# Side-chain substitutions in an antibody Fv modelled against a sulfur carrier protein

A helical glutamate, met by both a lysine and a tyrosine of the starting antibody, marked this site on the molybdopterin synthase sulfur carrier subunit from Nitrososphaerota. All structures and effects on binding described here were computed, and experiments would be needed to confirm them.

Target sequence: MNQIKFFGNICNHNDKNNFSVDLANLSINQMLEILNTEYNVEQSILDKNNILIAINNVEISVLNNHDTIINSGDEISIISISHGG

Starting Fv: VH: DVQLQESGPSLVKPSQTLSLTCSVTGDSITSRYWSWIRKFPGNRLEYMGYVSIGGNAYYNPSLKSRISITRDTSKNQYYLDLNSVTTEDTATYYCANGALNYWGQGTLVTVSA VL: DIVLTQSPATLSVTPGNSVSLSCRASQSVSFQLHWYQQKSHESPRLLIKYVNRLASGIPSRFSGSGSGTDFTLSINSVETEDFGMYFCQQHDSDGTTFGGGTKLEIK

Folding the sequences together gives this model.
Amino acid sequence: MNQIKFFGNICNHNDKNNFSVDLANLSINQMLEILNTEYNVEQSILDKNNILIAINNVEISVLNNHDTIINSGDEISIISISHGG
Amino acid sequence: DVQLQESGPSLVKPSQTLSLTCSVTGDSITSRYWSWIRKFPGNRLEYMGYVSIGGNAYYNPSLKSRISITRDTSKNQYYLDLNSVTTEDTATYYCANGALNYWGQGTLVTVSA
Amino acid sequence: DIVLTQSPATLSVTPGNSVSLSCRASQSVSFQLHWYQQKSHESPRLLIKYVNRLASGIPSRFSGSGSGTDFTLSINSVETEDFGMYFCQQHDSDGTTFGGGTKLEIK
């Protein structure tokens, strides 16, 4: 099982900031598809320009970006970023 | 618990519009994608389309000229309209969420003169 | 459009034996390959999601495998409640399609 945590202005009509979900052996891209399809997180919210993604507090840009593979027990943080106007 | 229930006529004449309603309980209609699927005699399933969280629709290209999927957020319902039906549109129609893990009971619609 | 071809069309089995159902795609599909069961007069029931993940409440005698164009649903020690129709389904950027189904029936 994996824990996904949302930070910032990602709270939507779902009112959930934390999910427990099995993502083992999936890429970050595949995780984003699951969040959109099964957990109803809007695609616009998950856009690369709107969020930062970390696995166990390590940003995926230090890993393999959106091709990074998630392991069982990994904690994923999704952080909303505000853009200057 | 999300529950879906189809309603509408069981008999429609050729050339008319088939109109179905899906009533959703246990969740807000704006919280998920919502789909229509039909099963033909002979057990073939066809995905018809969906309405998104933002209210935009996607339609199976084979149906695009005849199909409309809409929703009414005040009633927590979404709808299927299929224009210009023929006997080949006879099927059991299901509503379901976008992930296809919650389904209605299905409603048989017969298209016959 | 991706065509999903399921084989065999009908599979006869004695309860207690194991079976495998095939789903073959006309082109490579993503991990969004799912399996459904449909018994007479019931709605489809999600069994396996994302190739090999059991859906909630599904017995462990069901399993899925495969990649690319070839996918398999396996039922270990078939029970009488397992008879019915089985469908594979894929989703990609161009849409959602279902296979033609396999009927699992008592031998």
């Amino acid at each position: 099982m994996n824990q996904i945590k949302f930070f910032g202005n990602i709270c939507n009509h779902n009112d959930k900031n934390n999910f427990s979900v099995d993502l083992a052996n999936l890429s970050i891209n595949q995780m984003l598809e699951i969040l959109n399809t099964e957990y109803n997180v809007e695609q616009s919210i998950l856009d690369k320009n709107n969020i930062l993604i970390a696995i166990n507090n390590v940003e995926i840009s230090v890993l393999n970006n959106h091709d990074t593979i998630i392991n069982s027990g990994d904690e994923i943080s999704i952080i909303s970023i505000s853009h200057g106007g | 618990d999300v529950q879906l229930q189809e309603s509408g006529p069981s008999l429609v004449k050729p050339s008319q519009t088939l109109s179905l309603t899906c009533s959703v309980t246990g969740d807000s209609i704006t919280s998920r994608y919502w789909s229509w699927i039909r099963k033909f005699p002979g057990n073939r399933l066809e995905y018809m389309g969906y309405v998104s969280i933002g209210g935009n629709a996607y339609y199976n290209p084979s149906l695009k000229s005849r199909i409309s999927i809409t929703r009414d957020t005040s009633k927590n319902q979404y709808y299927l309209d299929l224009n210009s039906v023929t006997t080949e549109d006879t099927a059991t129609y299901y509503c379901a969420n976008g992930a296809l893990n919650y389904w209605g009971q299905g409603t048989l619609v017969t298209v016959s003169a | 459009d991706i065509v999903l071809t399921q084989s065999p069309a009908t599979l006869s089995v004695t309860p207690g034996n194991s079976v495998s159902l095939s789903c073959r795609a006309s082109q490579s599909v993503s991990f969004q390959l799912h399996w459904y069961q449909q018994k007479s007069h019931e709605s489809p029931r999600l069994l396996i999601k994302y190739v090999n993940r059991l859906a909630s409440g599904i017995p462990s005698r069901f399993s899925g495998s495969g990649s690319g164009t070839d996918f398999t649903l396996s039922i270990n020690s078939v029970e009488t409640e397992d008879f019915g129709m089985y469908f594979c389904q894929q989703h990609d950027s161009d849409g959602t399609t279902f296979g033609g189904g396999t009927k699992l029936e008592i031998k």

Binder residues carry the prefix H: (heavy chain) or L: (light chain) and are numbered sequentially along each chain. Unprefixed residues belong to the target. The glutamate, E38, shared its helix with Q30, E33, I34, N36 and T37, while nearby loops presented H13, D22, L23, A24, L26 and N40. Each round modified the running best, initially the starting design.

## Around E38 and the D22 loop

In round 1, L:K49Y sent computed binding sharply down. This framework lysine had formed a salt bridge with E38, which a neutral tyrosine cannot do. The variant could not be placed reliably on the target, so the role of the lost charge is an inference.

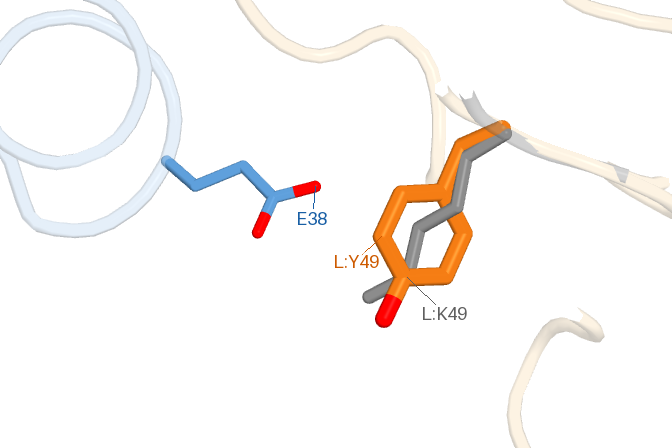
L:K49Y overlaid on the earlier pose beside E38, with the old side chain gray, the new one orange and the target blue. Only one of the repeated predictions is pictured each time, with dashes for its possible hydrogen bonds; only those that persist from model to model count as bonds in the text.

Round 2 tried L:R53T, and computed binding fell steeply. The CDR-L2 arginine had hydrogen-bonded to the backbone of D22 and A24 and lain against D22 and L26. Threonine was probably too short to reach this loop, although no dependable pose emerged.

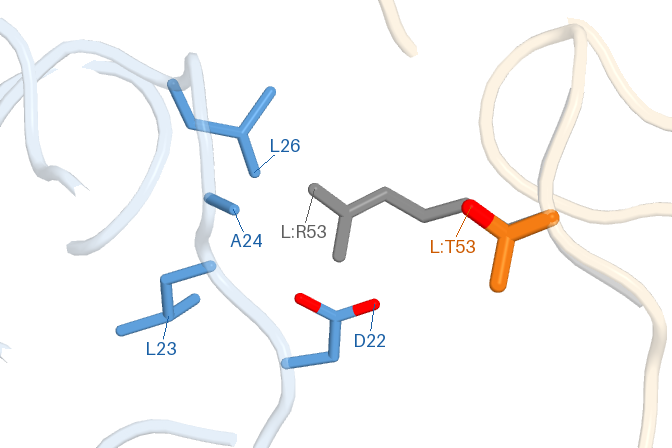
L:R53T overlaid on the earlier pose, with D22, L23, A24 and L26.

With H:I53R + H:A99R + L:K49H in round 3, computed binding went far down and the pose was uncertain. H:I53 had rested on H13, N40 and E42, and H:A99 had grazed T37 and E38. Removing the lysine opposite E38 may have sufficed, but the effects were not separated.

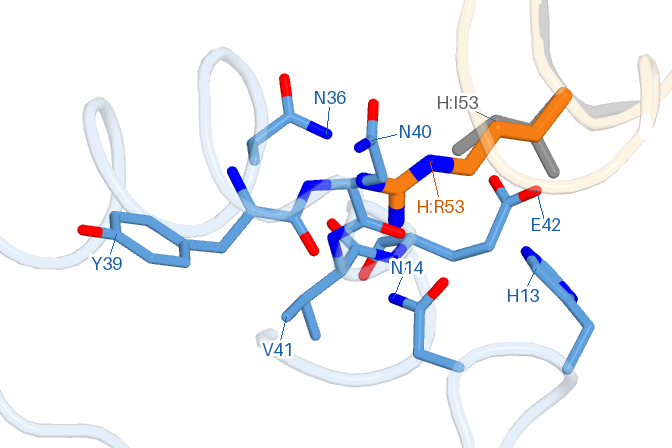
H:I53R overlaid on the earlier pose, near H13, N40 and E42.

## The heavy chain at N36, T37 and N40

Round 4 introduced H:G98Y, which raised computed binding greatly and became the running best. Where the CDR-H3 glycine had only brushed T37, the tyrosine packed against N36 and T37. Covering more of the helix apparently outweighed the loss of the hydrogen bond from H:Y33 to N36.

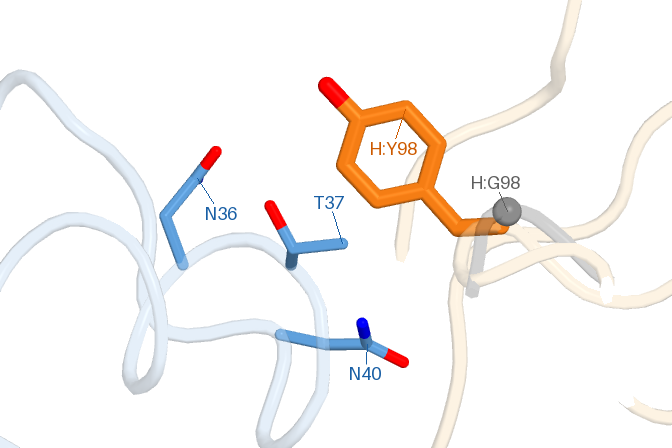
H:G98Y with N36, T37 and N40.

In round 5, H:R32N + H:Y33R + L:H91R moved computed binding up, and all three were carried forward. H:N32 hydrogen-bonded to N40, which its predecessor had scarcely reached. H:Y33 had engaged N40, whereas H:R33 bonded to both N40 and the backbone of N36. L:R91 added a faint contact with T37. The new hydrogen bonds plausibly suited these two asparagines, though no single substitution can be credited.

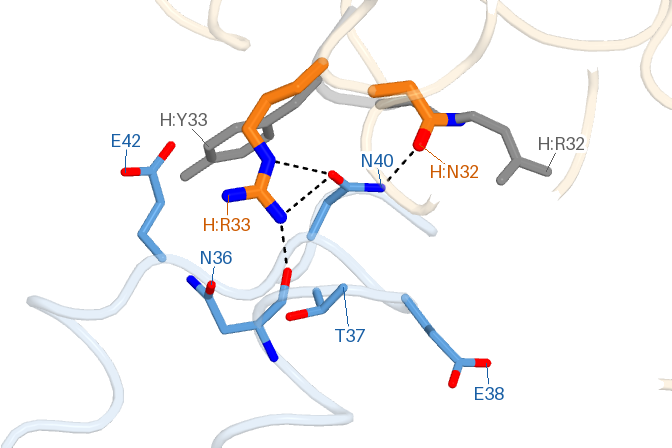
H:Y33R and H:R32N near N36, T37 and N40.

## The helix face and the H13 edge

Round 6, H:I53V + L:Q32N + L:Y50F, left computed binding about level and was not kept. The valine lost packing on N40, and L:N32 preserved a hydrogen bond to T37. L:F50 gave up the hydroxyl bond to E38 but lay along E33, I34, T37 and E38. Elsewhere L:S30 gained a bond to E33, while L:R53 lost a salt bridge it had acquired with D22, so gains and losses may have cancelled.

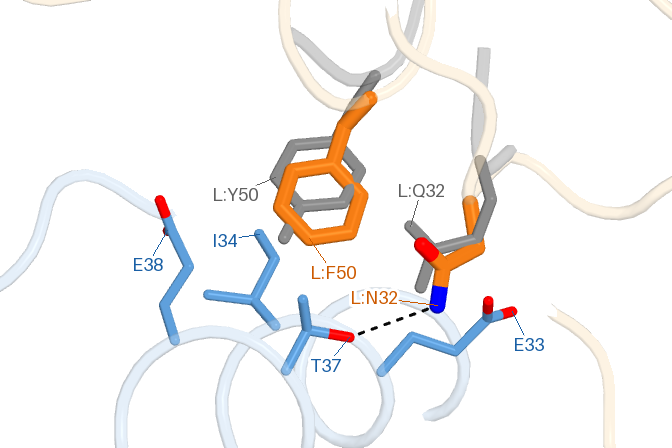
L:Y50F and L:Q32N with E33, I34, T37 and E38.

After H:I53F in round 7, computed binding was essentially unchanged, and the isoleucine stayed. The ring reached E42 as well as N40, but extra nonpolar surface seemed to earn little against these polar residues.

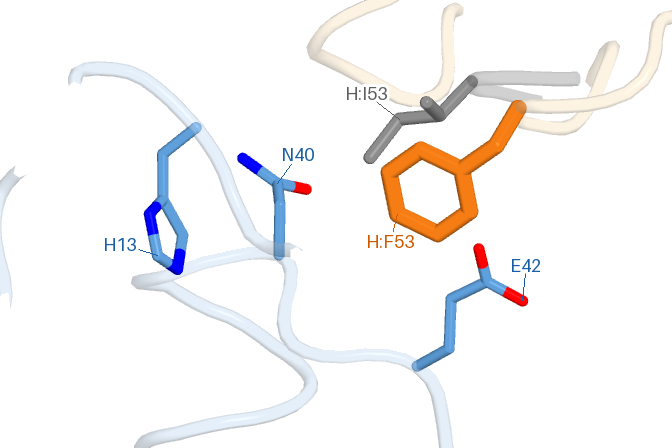
H:I53F with H13, N40 and E42.

H:S31D, in round 8, made no appreciable difference to computed binding and was set aside. Serine had skimmed H13 and N40, and aspartate skimmed N14 and N40, as might be expected at the rim of an interface.

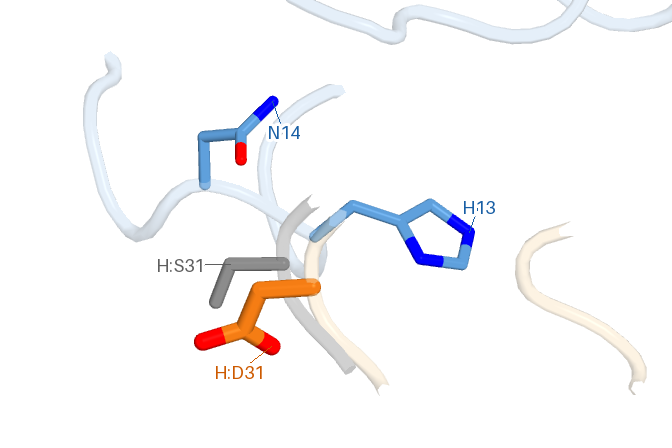
H:S31D with H13 and N14.

Round 9 combined H:S31I + L:F31Q + L:Y50I, and computed binding dropped sharply. L:F31 had covered L26, Q30, E33 and I34, whereas glutamine reached only L26 and Q30. L:I50 kept I34 but lost both packing and hydrogen bonding with E38, and H:I31 remained peripheral. Stripping two aromatic rings from the helix was the likely cause.

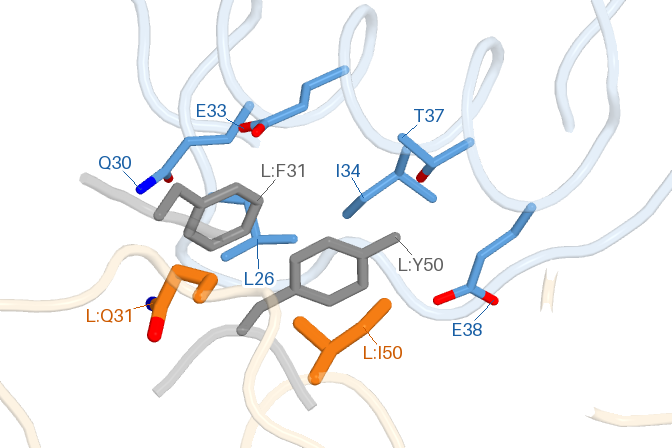
L:F31Q and L:Y50I with L26, Q30, E33, I34 and E38.

In round 10, L:Q32E held computed binding roughly steady and was not adopted. Glutamate kept the hydrogen bond to T37 and packed against it, perhaps offsetting the cost of a negative charge close to E33.

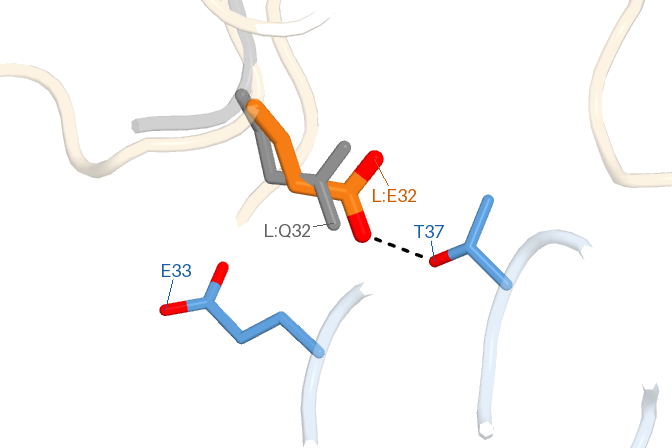
L:Q32E with E33 and T37.

Round 11 tested L:T96W, with little change in computed binding and none to the running best. Neither residue at this CDR-L3 position made lasting contact with the target. Elsewhere, L:K49 settled against E38 and L:D92 approached the like-charged E33.

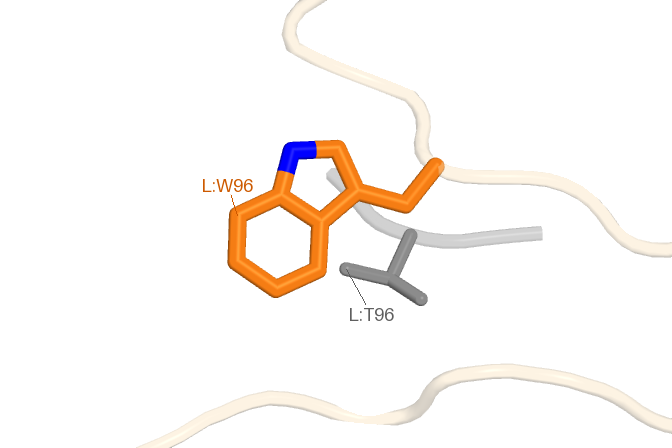
L:T96W, with no target residue near enough to draw.

With H:I53V + L:F31Y + L:R91K in round 12, computed binding went down. Valine barely reached N40, the tyrosine lacked the phenylalanine's packing on E33, and lysine grazed T37 as arginine had. H:A99 also lost its packing on E38, and L:R53 its D22 salt bridge and L26 contact. Any of these losses could have contributed.

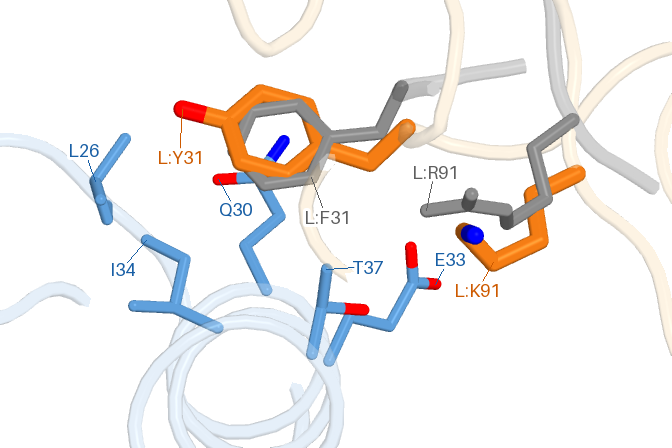
L:F31Y and L:R91K with L26, Q30, E33, I34 and T37.

Round 13 made L:Y50I alone, which lowered computed binding. Isoleucine again retained I34 and lost E38, while packing of H:A99 on T37 and of L:F31 on L26 lapsed. Since phenylalanine had been tolerated in round 6, albeit with other substitutions, the ring probably mattered more than its hydroxyl. The larger fall in round 9 suggested an added cost from the other substitutions there.

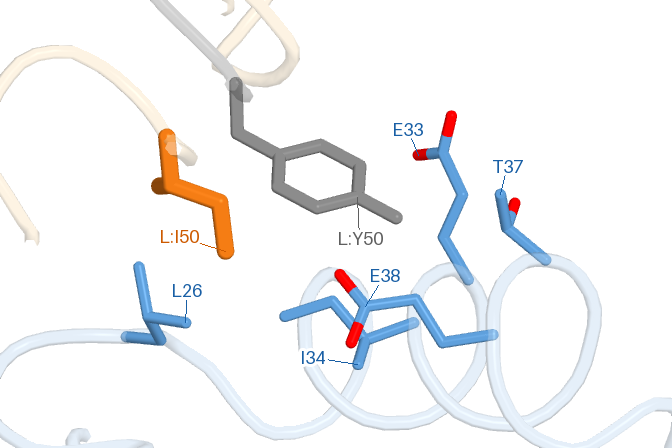
L:Y50I with L26, I34, T37 and E38.

In round 14, H:S31Q left computed binding much as it was, so serine remained. Glutamine lay against H13 and hydrogen-bonded to the backbone of N14, where serine had made only glancing contacts. The contacts did not explain the absence of a gain.

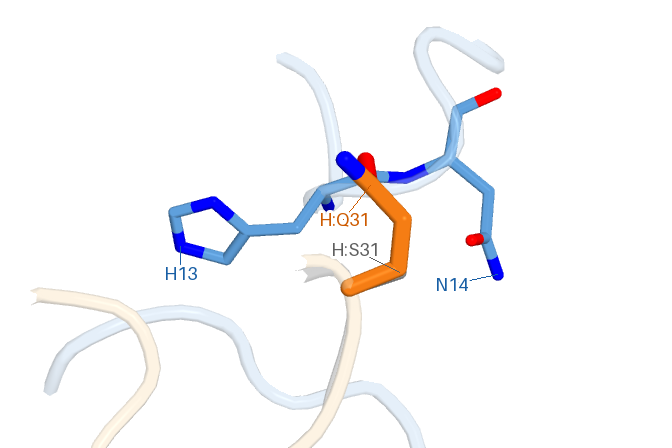
H:S31Q with H13 and N14.

Round 15 brought H:I53L + L:F31I + L:Q32N, and computed binding declined. Leucine spread over H13, N40 and E42, but L:I31 lost the packing on E33 and L:N32 made no bond to T37. The salt bridge from L:R53 to D22 and the packing of H:A99 on E38 also disappeared. As in rounds 9 and 12, a fall accompanied replacement of L:F31, though that change was not isolated.

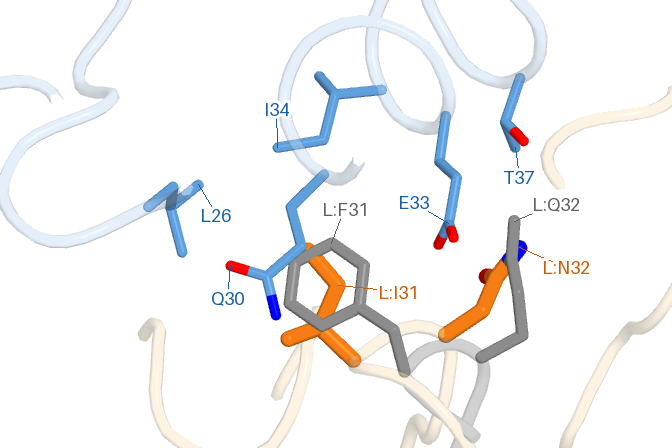
L:F31I and L:Q32N with L26, Q30, E33, I34 and T37.

## The light chain at D22, E33 and E38

In round 16, L:R53K took computed binding up and entered the running best. Lysine kept the D22 salt bridge, the bond to the A24 backbone and the L26 contact. It gave up the bond to the D22 backbone but packed against D22 and L23. The slimmer cation may have fitted the loop more closely.

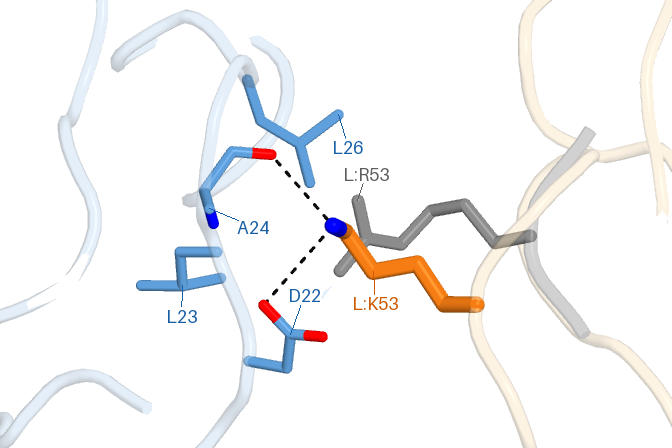
L:R53K with D22, L23, A24 and L26.

Round 17 examined L:K53A, and computed binding plunged. Alanine made no persistent contact, and hydrogen bonds from H:R33 to N36 and from L:Q32 to E33 were also lost. Together with round 2, this suggested that the loop called for a long, positively charged side chain.

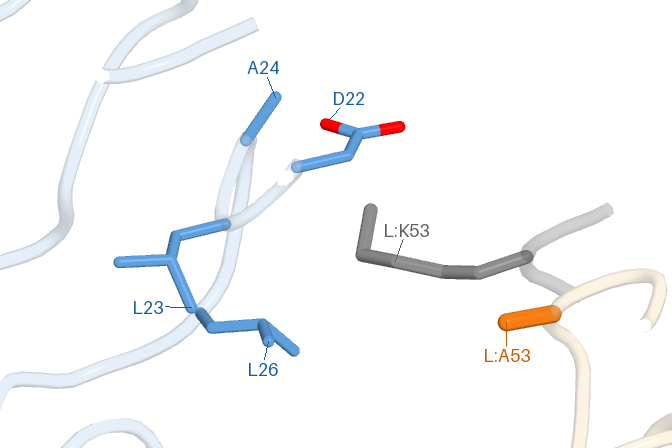
L:K53A with D22, L23, A24 and L26.

With H:I53N + L:Q32T + L:K49R in round 18, computed binding went down. Asparagine lost the contacts with H13 and N40, the shorter threonine lost the hydrogen bonds to E33 and T37, and H:R33 no longer bonded to N40. L:R49 preserved the E38 salt bridge, so the other two substitutions seemed the likelier causes.

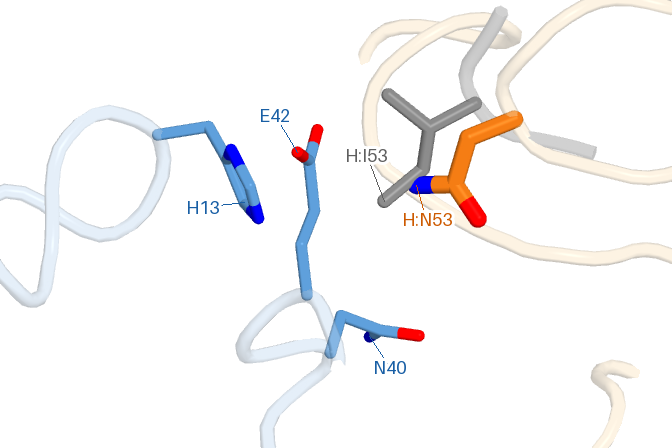
H:I53N with H13, N40 and E42.

## The interface as a whole

The best design overall came from round 16 and carried H:R32N + H:Y33R + H:G98Y + L:R53K + L:H91R. Its computed binding was far above that of the start, and its interface was predicted with confidence.

Final Fv: VH: DVQLQESGPSLVKPSQTLSLTCSVTGDSITSNRWSWIRKFPGNRLEYMGYVSIGGNAYYNPSLKSRISITRDTSKNQYYLDLNSVTTEDTATYYCANYALNYWGQGTLVTVSA VL: DIVLTQSPATLSVTPGNSVSLSCRASQSVSFQLHWYQQKSHESPRLLIKYVNKLASGIPSRFSGSGSGTDFTLSINSVETEDFGMYFCQQRDSDGTTFGGGTKLEIK

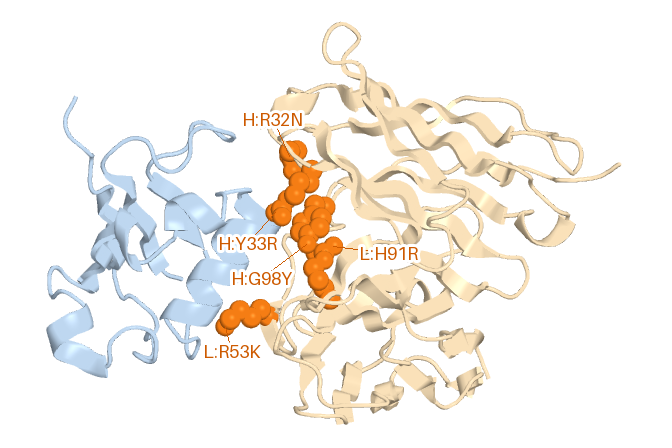
The final complex, with the target pale blue, the binder pale orange and side chains that differ from the start as orange spheres.

The predictions favor a light chain that sets positive charges against two target acids: L:K49 at E38, and a long cation, preferably L:K53, at the D22 loop. They also favor aromatic rings along the helix, L:F31 and L:Y50, beside a polar residue such as L:Q32 that can hydrogen-bond to T37. On the heavy chain, they favor the bulk of H:Y98 against T37 and probably the hydrogen bonding of H:N32 and H:R33 around N36 and N40.

Computed binding suffered when either light-chain cation gave way to a neutral residue or either ring to a nonaromatic one, so those changes are best avoided. The single substitutions tried at H:S31, H:I53 and L:T96 offered no predicted gain, even where they added contacts.